# Mutating a minibinder against a short chain dehydrogenase-like protein

The target is a short chain dehydrogenase-like proteobacteria domain-containing protein from Erythrobacteraceae.

Target sequence: MGEARHVDWECQRDLPQGALNAHTFFVSQMLPIVREAIEDAACLSLTVALPPAGSDHDGWRKSLAGDLARTYAPKRVNIAGGEPGAALDRVLDYLKDAPGVTGHYVQAHD

Starting binder sequence: MSFEEAIEKLAKFVEEYIKKFPDEETLYKQKQAEIKGESKEEIEEELEEAKEFFDEDDFTVLLYKKMLEYLN

In silico complex, binder last:
Amino acid sequence: MGEARHVDWECQRDLPQGALNAHTFFVSQMLPIVREAIEDAACLSLTVALPPAGSDHDGWRKSLAGDLARTYAPKRVNIAGGEPGAALDRVLDYLKDAPGVTGHYVQAHD
Amino acid sequence: MSFEEAIEKLAKFVEEYIKKFPDEETLYKQKQAEIKGESKEEIEEELEEAKEFFDEDDFTVLLYKKMLEYLN
């Protein structure tokens, strides 16, 4: 039976405009829910899928991915960015099964 | 060289990287540990897949390349 698994945690809404606002909102409103999912004993790895954003968001997304991965090692934690679709699915599929890939922010590109 | 000898050389490479990026020690050692459980063929496949998503100077890509270099 599948006691241990991967979780794709997909952000279900748009984030506020602006890198500081999006970062603040995500950390205050969503991150506690994400951390609960990572902390579930059945979770071996988790990818946070965020909406696409300009490069001014890269800093907070990369830093958060690293912080989560370091905090919850040896669980793998990554962040993906992109529109729902084939390109994002490829990123999520890669991050799901890639041994030792953790703490990364990976953007889908088409 | 043997797989075990390559693992020992890889460990020295990782320690050099940790000296430059000490905050990343946990994550670098985690990736190194994953390689110990893989075959050469798995490493080759993972390298080709990783190149699609990461730059050639990313630690993930560099680590796979270094291990394959030692194995040849």
């Amino acid at each position: 039976m599948g006691e241990a698994r991967h979780v794709d945690w997909e952000c279900q809404r748009d984030l506020p405009q602006g890198a500081l606002n999006a970062h603040t909102f995500f950390v205050s409103q969503m991150l506690p829910i994400v951390r609960e999912a990572i902390e579930d004993a059945a979770c071996l790895s988790l990818t946070v899928a965020l909406p696409p954003a300009g490069s001014d968001h890269d800093g907070w997304r990369k830093s958060l991915a690293g912080d989560l991965a370091r905090t919850y090692a040896p669980k793998r934690v990554n962040i993906a960015g992109g529109e729902p679709g084939a390109a994002l699915d490829r990123v999520l599929d890669y991050l799901k099964d890639a041994p030792g890939v953790t703490g990364h922010y990976v953007q889908a590109h088409d | 060289m043997s797989f075990e000898e390559a693992i020992e050389k890889l460990a020295k490479f990782v320690e050099e990287y940790i000296k430059k990026f000490p905050d990343e020690e946990t994550l670098y050692k985690q990736k190194q540990a994953e390689i110990k459980g893989e075959s050469k063929e798995e490493i080759e496949e993972e390298l080709e897949e990783a190149k699609e998503f990461f730059d050639e100077d990313d630690f993930t890509v560099l680590l796979y390349k270094k291990m394959l270099e030692y194995l040849n």

All structures here are computer models, and every effect on binding is predicted from them rather than measured.

## K31I + E46Q + E52R

What happens to binding if the binder takes on K31I + E46Q + E52R? Predicted binding falls sharply. In the starting design, which is the baseline, binder K31 hydrogen-bonds to the backbone of target P99, binder E46 rests against that proline, and binder E52 forms a salt bridge with target R90.

The variant cannot be placed reliably on the target. Isoleucine lacks lysine's hydrogen-bonding group, and the new arginine may repel target R90, but this variant cannot separate those effects.

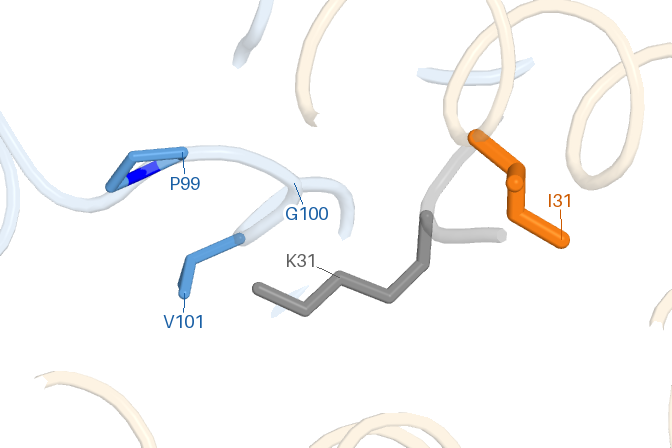
K31I near target P99, G100 and V101, with the old side chain in gray, the new one in orange and target residues in blue. These views use one predicted model apiece and draw its polar contacts as dashes; only those that persist from model to model count as bonds in the text.

## Q30M + A50G + F53Y

Does Q30M + A50G + F53Y sacrifice binding strength? Yes, predicted strength drops, so the baseline stays. Binder Q30 hydrogen-bonds to the backbone of target P74, whereas methionine lies against target A73, P74, K75 and T102 without that bond.

Binder Y53 keeps phenylalanine's contacts with target V91, Y94 and V106 but loses target R90, as does binder E52. Binder position 50 only grazes target Y94 either way, though glycine may loosen the helix. Any of these changes could contribute.

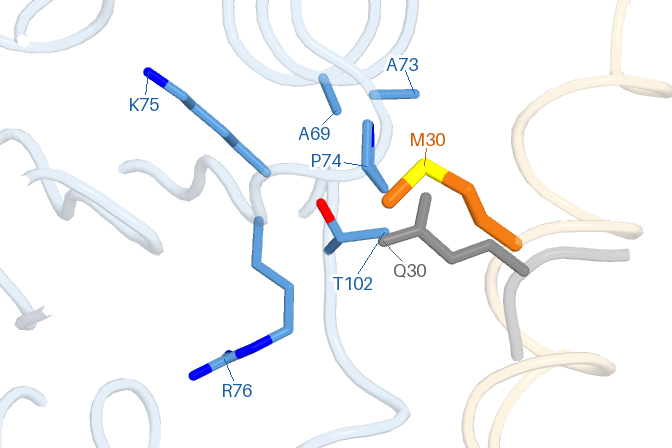
Q30M with target A69, A73, P74, K75, R76 and T102.

## E34Y + A50W + F53D

Does E34Y + A50W + F53D weaken binding? Yes, the predicted loss is large, and no dependable bound arrangement emerges. In the baseline, binder F53 nestles among target R90, V91, Y94 and V106, a largely nonpolar patch that probably suits aspartate poorly. The bulky new rings might also crowd target P99 and G100, beside binder position 34, and target Y94, beside binder position 50.

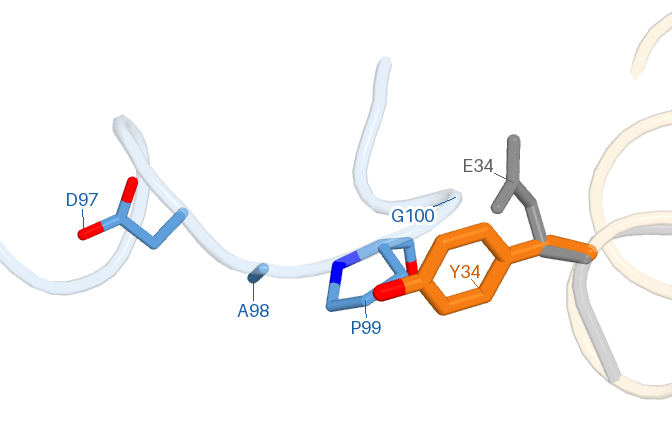
E34Y overlaid on the baseline's pose, near target D97, A98, P99 and G100.

## L27S + Q30F + F53Q

Could L27S + Q30F + F53Q boost affinity? No, computed affinity is far lower, and the variant's placement is uncertain. Binder L27 originally sits against target A69 and R70. Making both it and binder F53 polar plausibly weakens two separate hydrophobic contacts, while a phenylalanine side chain at binder position 30 cannot hydrogen-bond to target P74.

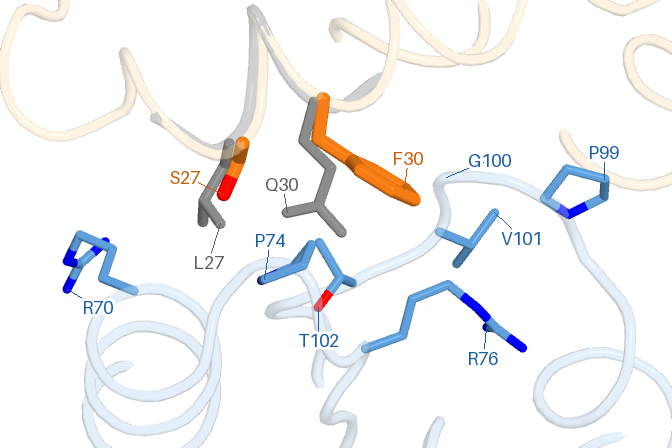
Q30F and L27S overlaid on the baseline's pose, with target residues including R70, P74, R76 and T102.

## D23T + L27D + F54Y

Would D23T + L27D + F54Y hurt how the binder sticks? Yes, it is predicted to hurt badly, leaving no trustworthy complex to inspect. In the baseline, binder D23 only brushes target R70, while binder F54 fits against target Y94, V101, H104 and V106. An added hydroxyl may be awkward there, or the charge replacing binder L27 may be responsible.

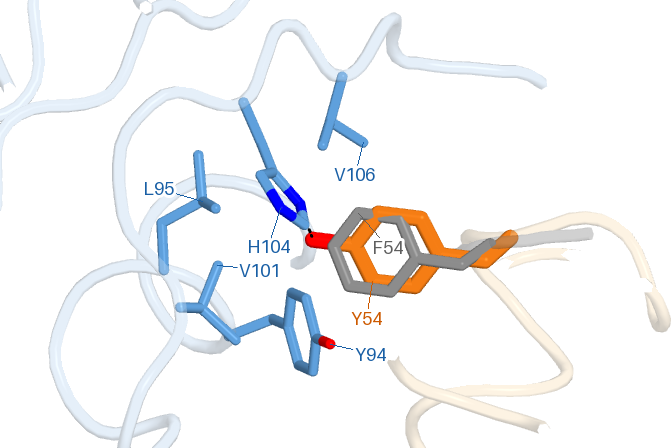
F54Y among target Y94, L95, V101, H104 and V106.

## L27D

Is L27D alone an upgrade or a downgrade for binding? It is a large predicted downgrade, again without a reliable placement. Aspartate might seem a natural partner for target R70, but leucine's contact with target A69 and R70 probably depends on nonpolar bulk. This mutation could by itself account for the previous result, so the effect of F54Y remains unknown.

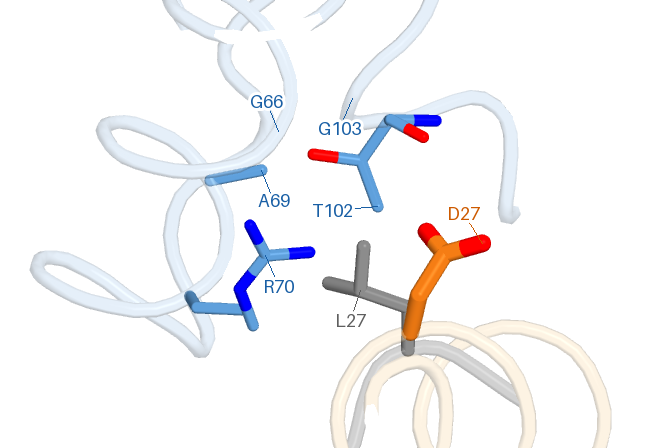
L27D near target G66, A69, R70, T102 and G103.

## K31I

What happens to binding with only K31I? Modelled binding decreases greatly, and the binder finds no convincing position. Its original lysine lies along target G100 and donates a hydrogen bond to the backbone of target P99. The shorter, branched isoleucine has no side-chain donor, which suggests that this target loop needs both reach and a polar tip.

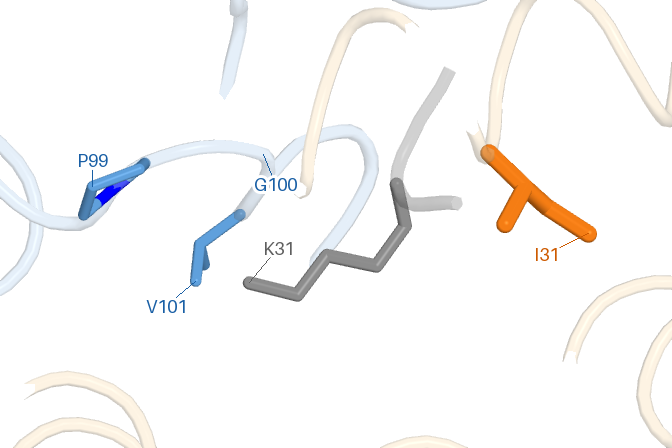
K31I overlaid on the baseline's pose, beside target P99, G100 and V101.

## E34Q

Does E34Q cost binding strength? No, predicted strength improves, and E34Q enters the baseline. Both side chains rest on target P99 and G100, so the contacts alone do not explain the gain. A neutral amide may be easier to bury beside backbone carbonyls than a negative charge, and it can also donate hydrogen bonds.

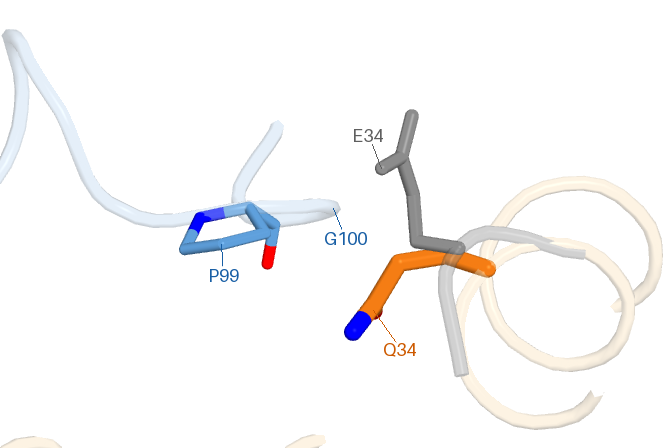
E34Q beside target P99 and G100.

## E45K

Does E45K weaken binding? No, predicted binding looks about the same. Neither glutamate nor lysine at this position in the binder's third helix makes a lasting contact with the target, which probably explains why a charge reversal is tolerated. The mutation is not kept.

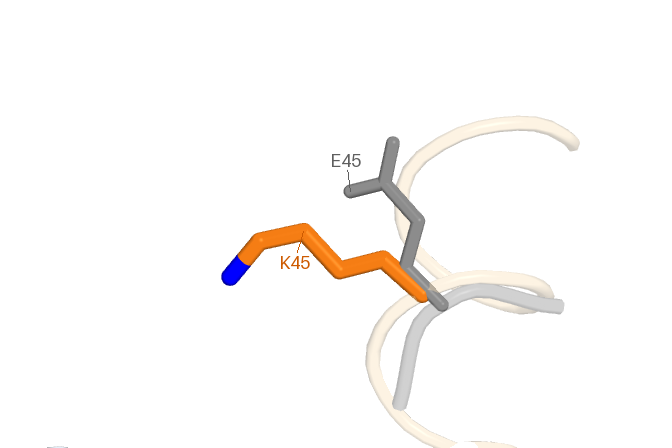
E45K, with no target residue close enough to draw.

## T26I + E49K + F53Y

Could T26I + E49K + F53Y raise affinity? Yes, expected affinity rises, and all three mutations join the baseline. Binder I26 skims target R70 as well as the A73 that threonine brushes, and binder K49 keeps glutamate's contact with target Y94. Binder Y53 holds on to target V91, Y94 and V106 but not R90.

Elsewhere, binder Y64 gains a hydrogen bond to the backbone of target P99, while binder E52 loses its apparently dispensable salt bridge with target R90. F53Y occurs in both a worse and a better variant, so it cannot be credited on its own.

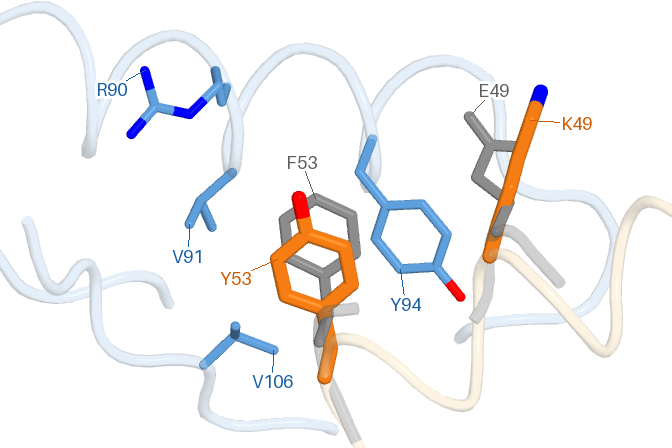
F53Y and E49K with target R90, V91, Y94 and V106.

## L27K + E38Q + E46L

Would L27K + E38Q + E46L loosen the binder's hold? Yes, the modelled hold is much weaker, and the baseline stands. Binder position 27 leaves target A69 and R70 for target H104, and the hydrogen bond from binder K31 shifts from the backbone of target P99 to that of G100. Binder position 38 loses its faint contact with target P99, while binder L46 stays against that proline. Given the result for L27D, replacing the leucine with a charged residue is the leading suspect.

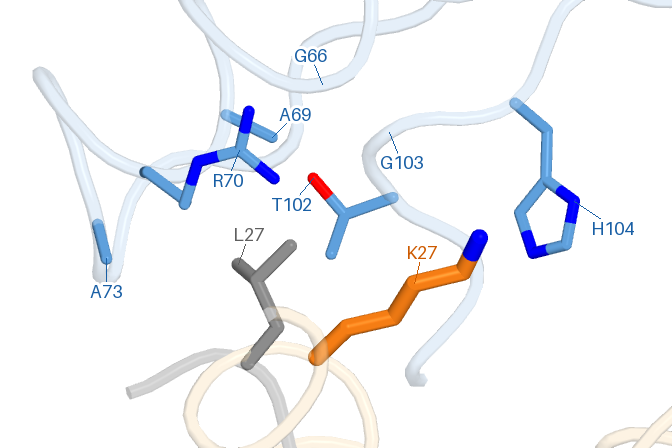
L27K with target residues including A69, R70, T102 and H104.

## D23L + L27M + E46R

For binding, is D23L + L27M + E46R a step up or down? It is a long step down in the prediction, with no reliable new contacts to examine. Methionine is hydrophobic, but may not reproduce leucine's branched fit against target A69 and R70. The cause could also be the arginine replacing binder E46 beside target P99, or the loss of binder D23's negative charge near target R70.

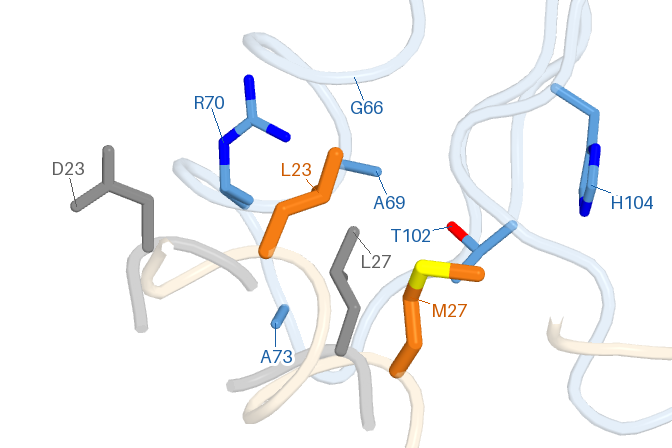
L27M and D23L overlaid on the baseline's pose, with target residues including A69, R70 and A73.

## Q30N + E38L + K51Q

How does binding respond to Q30N + E38L + K51Q? Predicted binding increases, and this variant becomes the baseline. Binder L38 settles onto target P99, which glutamate only grazes, and leucine is a plausible match for the nonpolar proline ring. Binder N30 touches target A73 and P74, though glutamine's backbone hydrogen bond is not seen in this comparison. Binder position 51 stays off the interface.

Nearby, binder I26 takes over contact with target R70 from binder L27, which gains target T102. Binder K31 moves its backbone hydrogen bond from target P99 to G100, and binder T60 loses its bond to target H104. The gain belongs to the combination.

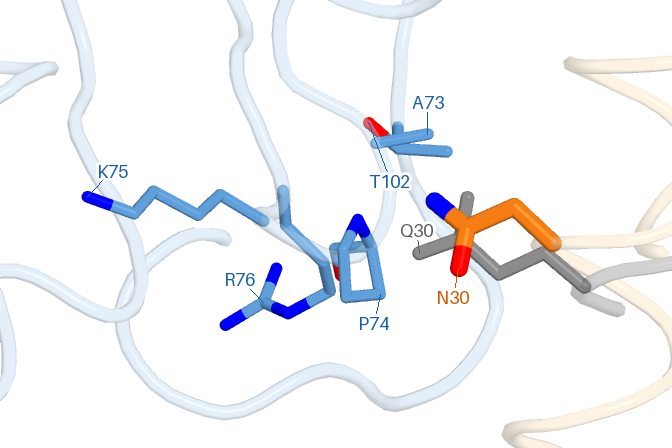
Q30N near target A73, P74, K75, R76 and T102.

## F3H + E48K + L62R

Does F3H + E48K + L62R give up binding strength? No, computed strength improves, and all three are carried forward. These positions lie in the binder's first, third and fourth helices, and none touches the target consistently before or after. The contacts do not explain the gain, though an indirect effect on helix packing or overall charge is possible.

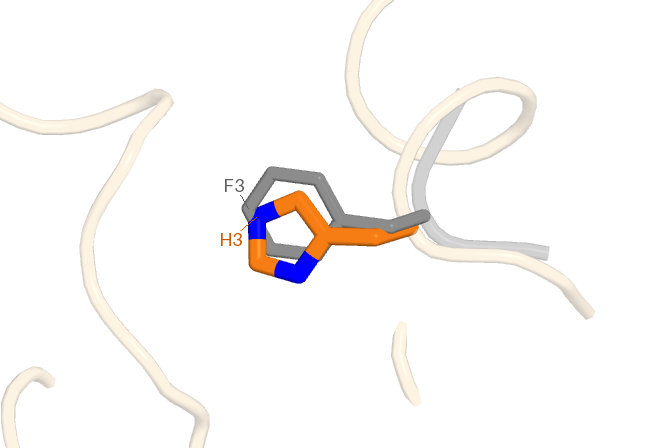
F3H, with no target residue near enough to show.

## L68I

Does L68I weaken binding? No, modelled binding is essentially unchanged, so the baseline keeps leucine. Neither side chain engages the target from this site in the fourth helix. Binder I35 gains contact with target P99 while binder T60 loses its packing and backbone hydrogen bond with target G100, changes that may offset each other.

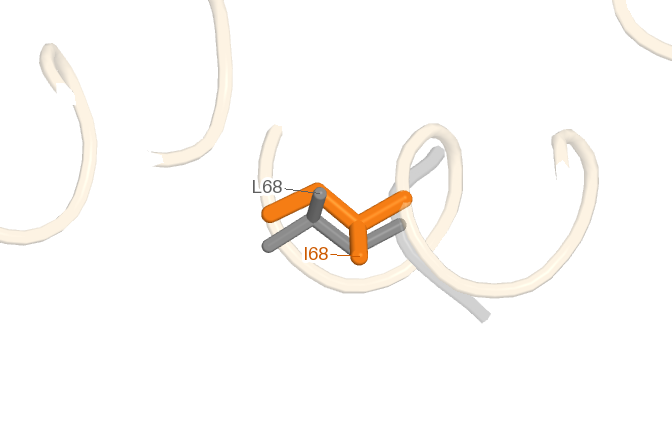
L68I, with no target residue within drawing range.

## E8K + D23G + D57N

Could E8K + D23G + D57N boost affinity? No, predicted affinity stays roughly level, and the variant is set aside. Binder positions 8 and 57 make no persistent target contact, and binder position 23 only brushes target R70 with either residue. Binder I35 picks up target G100 as binder L27 loses target A69, with little apparent net effect.

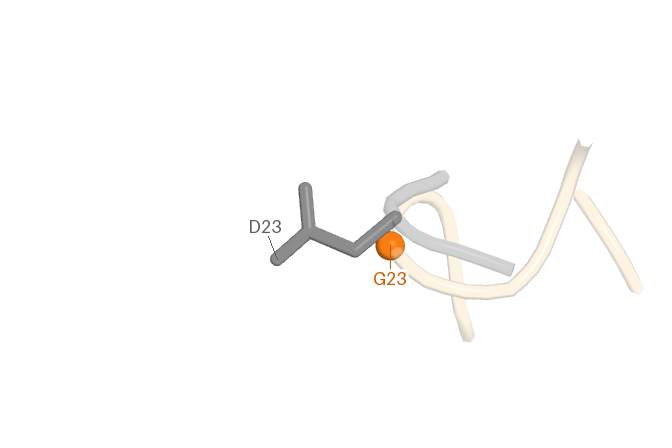
D23G, with no target residue close enough to appear.

## A33S

Is A33S an upgrade or a downgrade for binding? Neither, as the prediction is a sideways move, and the baseline keeps alanine. Although binder position 33 shares a helix with K31 and Q34, neither alanine nor serine makes steady contact with the target, so the added hydroxyl probably has little to offer.

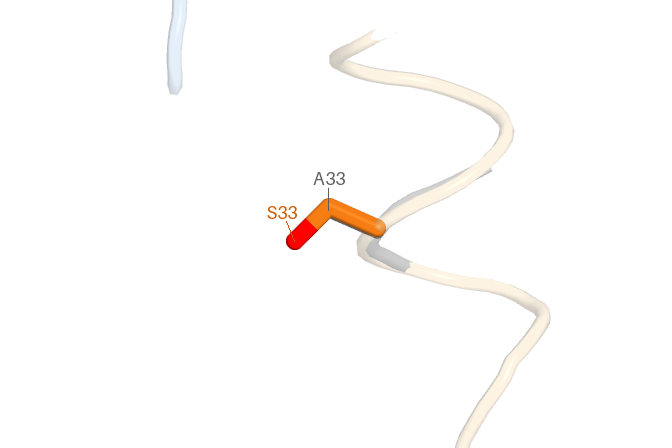
A33S, with no target residue near enough to draw.

## What the target wants from a binder

The best design carries F3H + T26I + Q30N + E34Q + E38L + E48K + E49K + K51Q + F53Y + L62R. It is predicted to bind far better than the starting design, and its interface is modelled with confidence.

Final binder sequence: MSHEEAIEKLAKFVEEYIKKFPDEEILYKNKQAQIKGLSKEEIEEELKKAQEYFDEDDFTVRLYKKMLEYLN

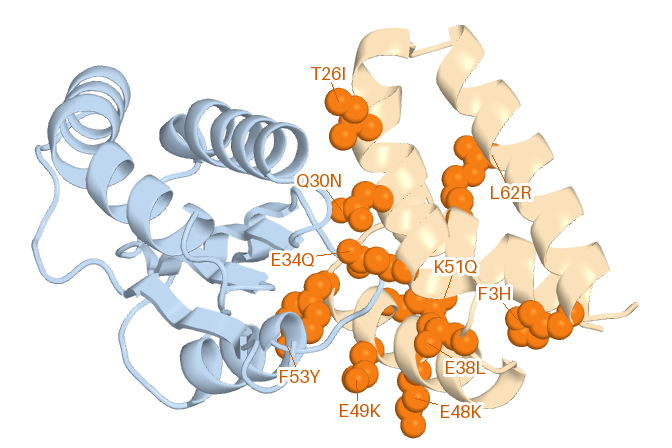
The whole final complex, with the target in pale blue, the binder in pale orange and side chains that differ from the start as orange spheres.

The predictions favor hydrogen-bond donors facing the backbone of the target's loops. In the final model, binder K31 bonds to target G100 and T102, binder Q34 and T60 to target G100, binder Y64 to target P99, and binder N30 to target P74. Single mutations support lysine over isoleucine at position 31 and glutamine over glutamate at position 34.

They also favor nonpolar packing around those bonds: binder L27 against target A69 and T102, binder I26 against target R70, and binder L38 alongside E46 against target P99. Aromatic rings at binder positions 53 and 54 cover the patch around target Y94 and V106, with binder K49 also leaning on that tyrosine. Binder E24 pairs with target R70 and binder D58 hydrogen-bonds to target H104, although neither is tested by mutation.

The clearest things to avoid are aspartate at binder position 27 and isoleucine at 31. Every variant that replaces binder L27 or removes the ring at position 53 is predicted to bind far worse, though most of that evidence comes from combined mutations.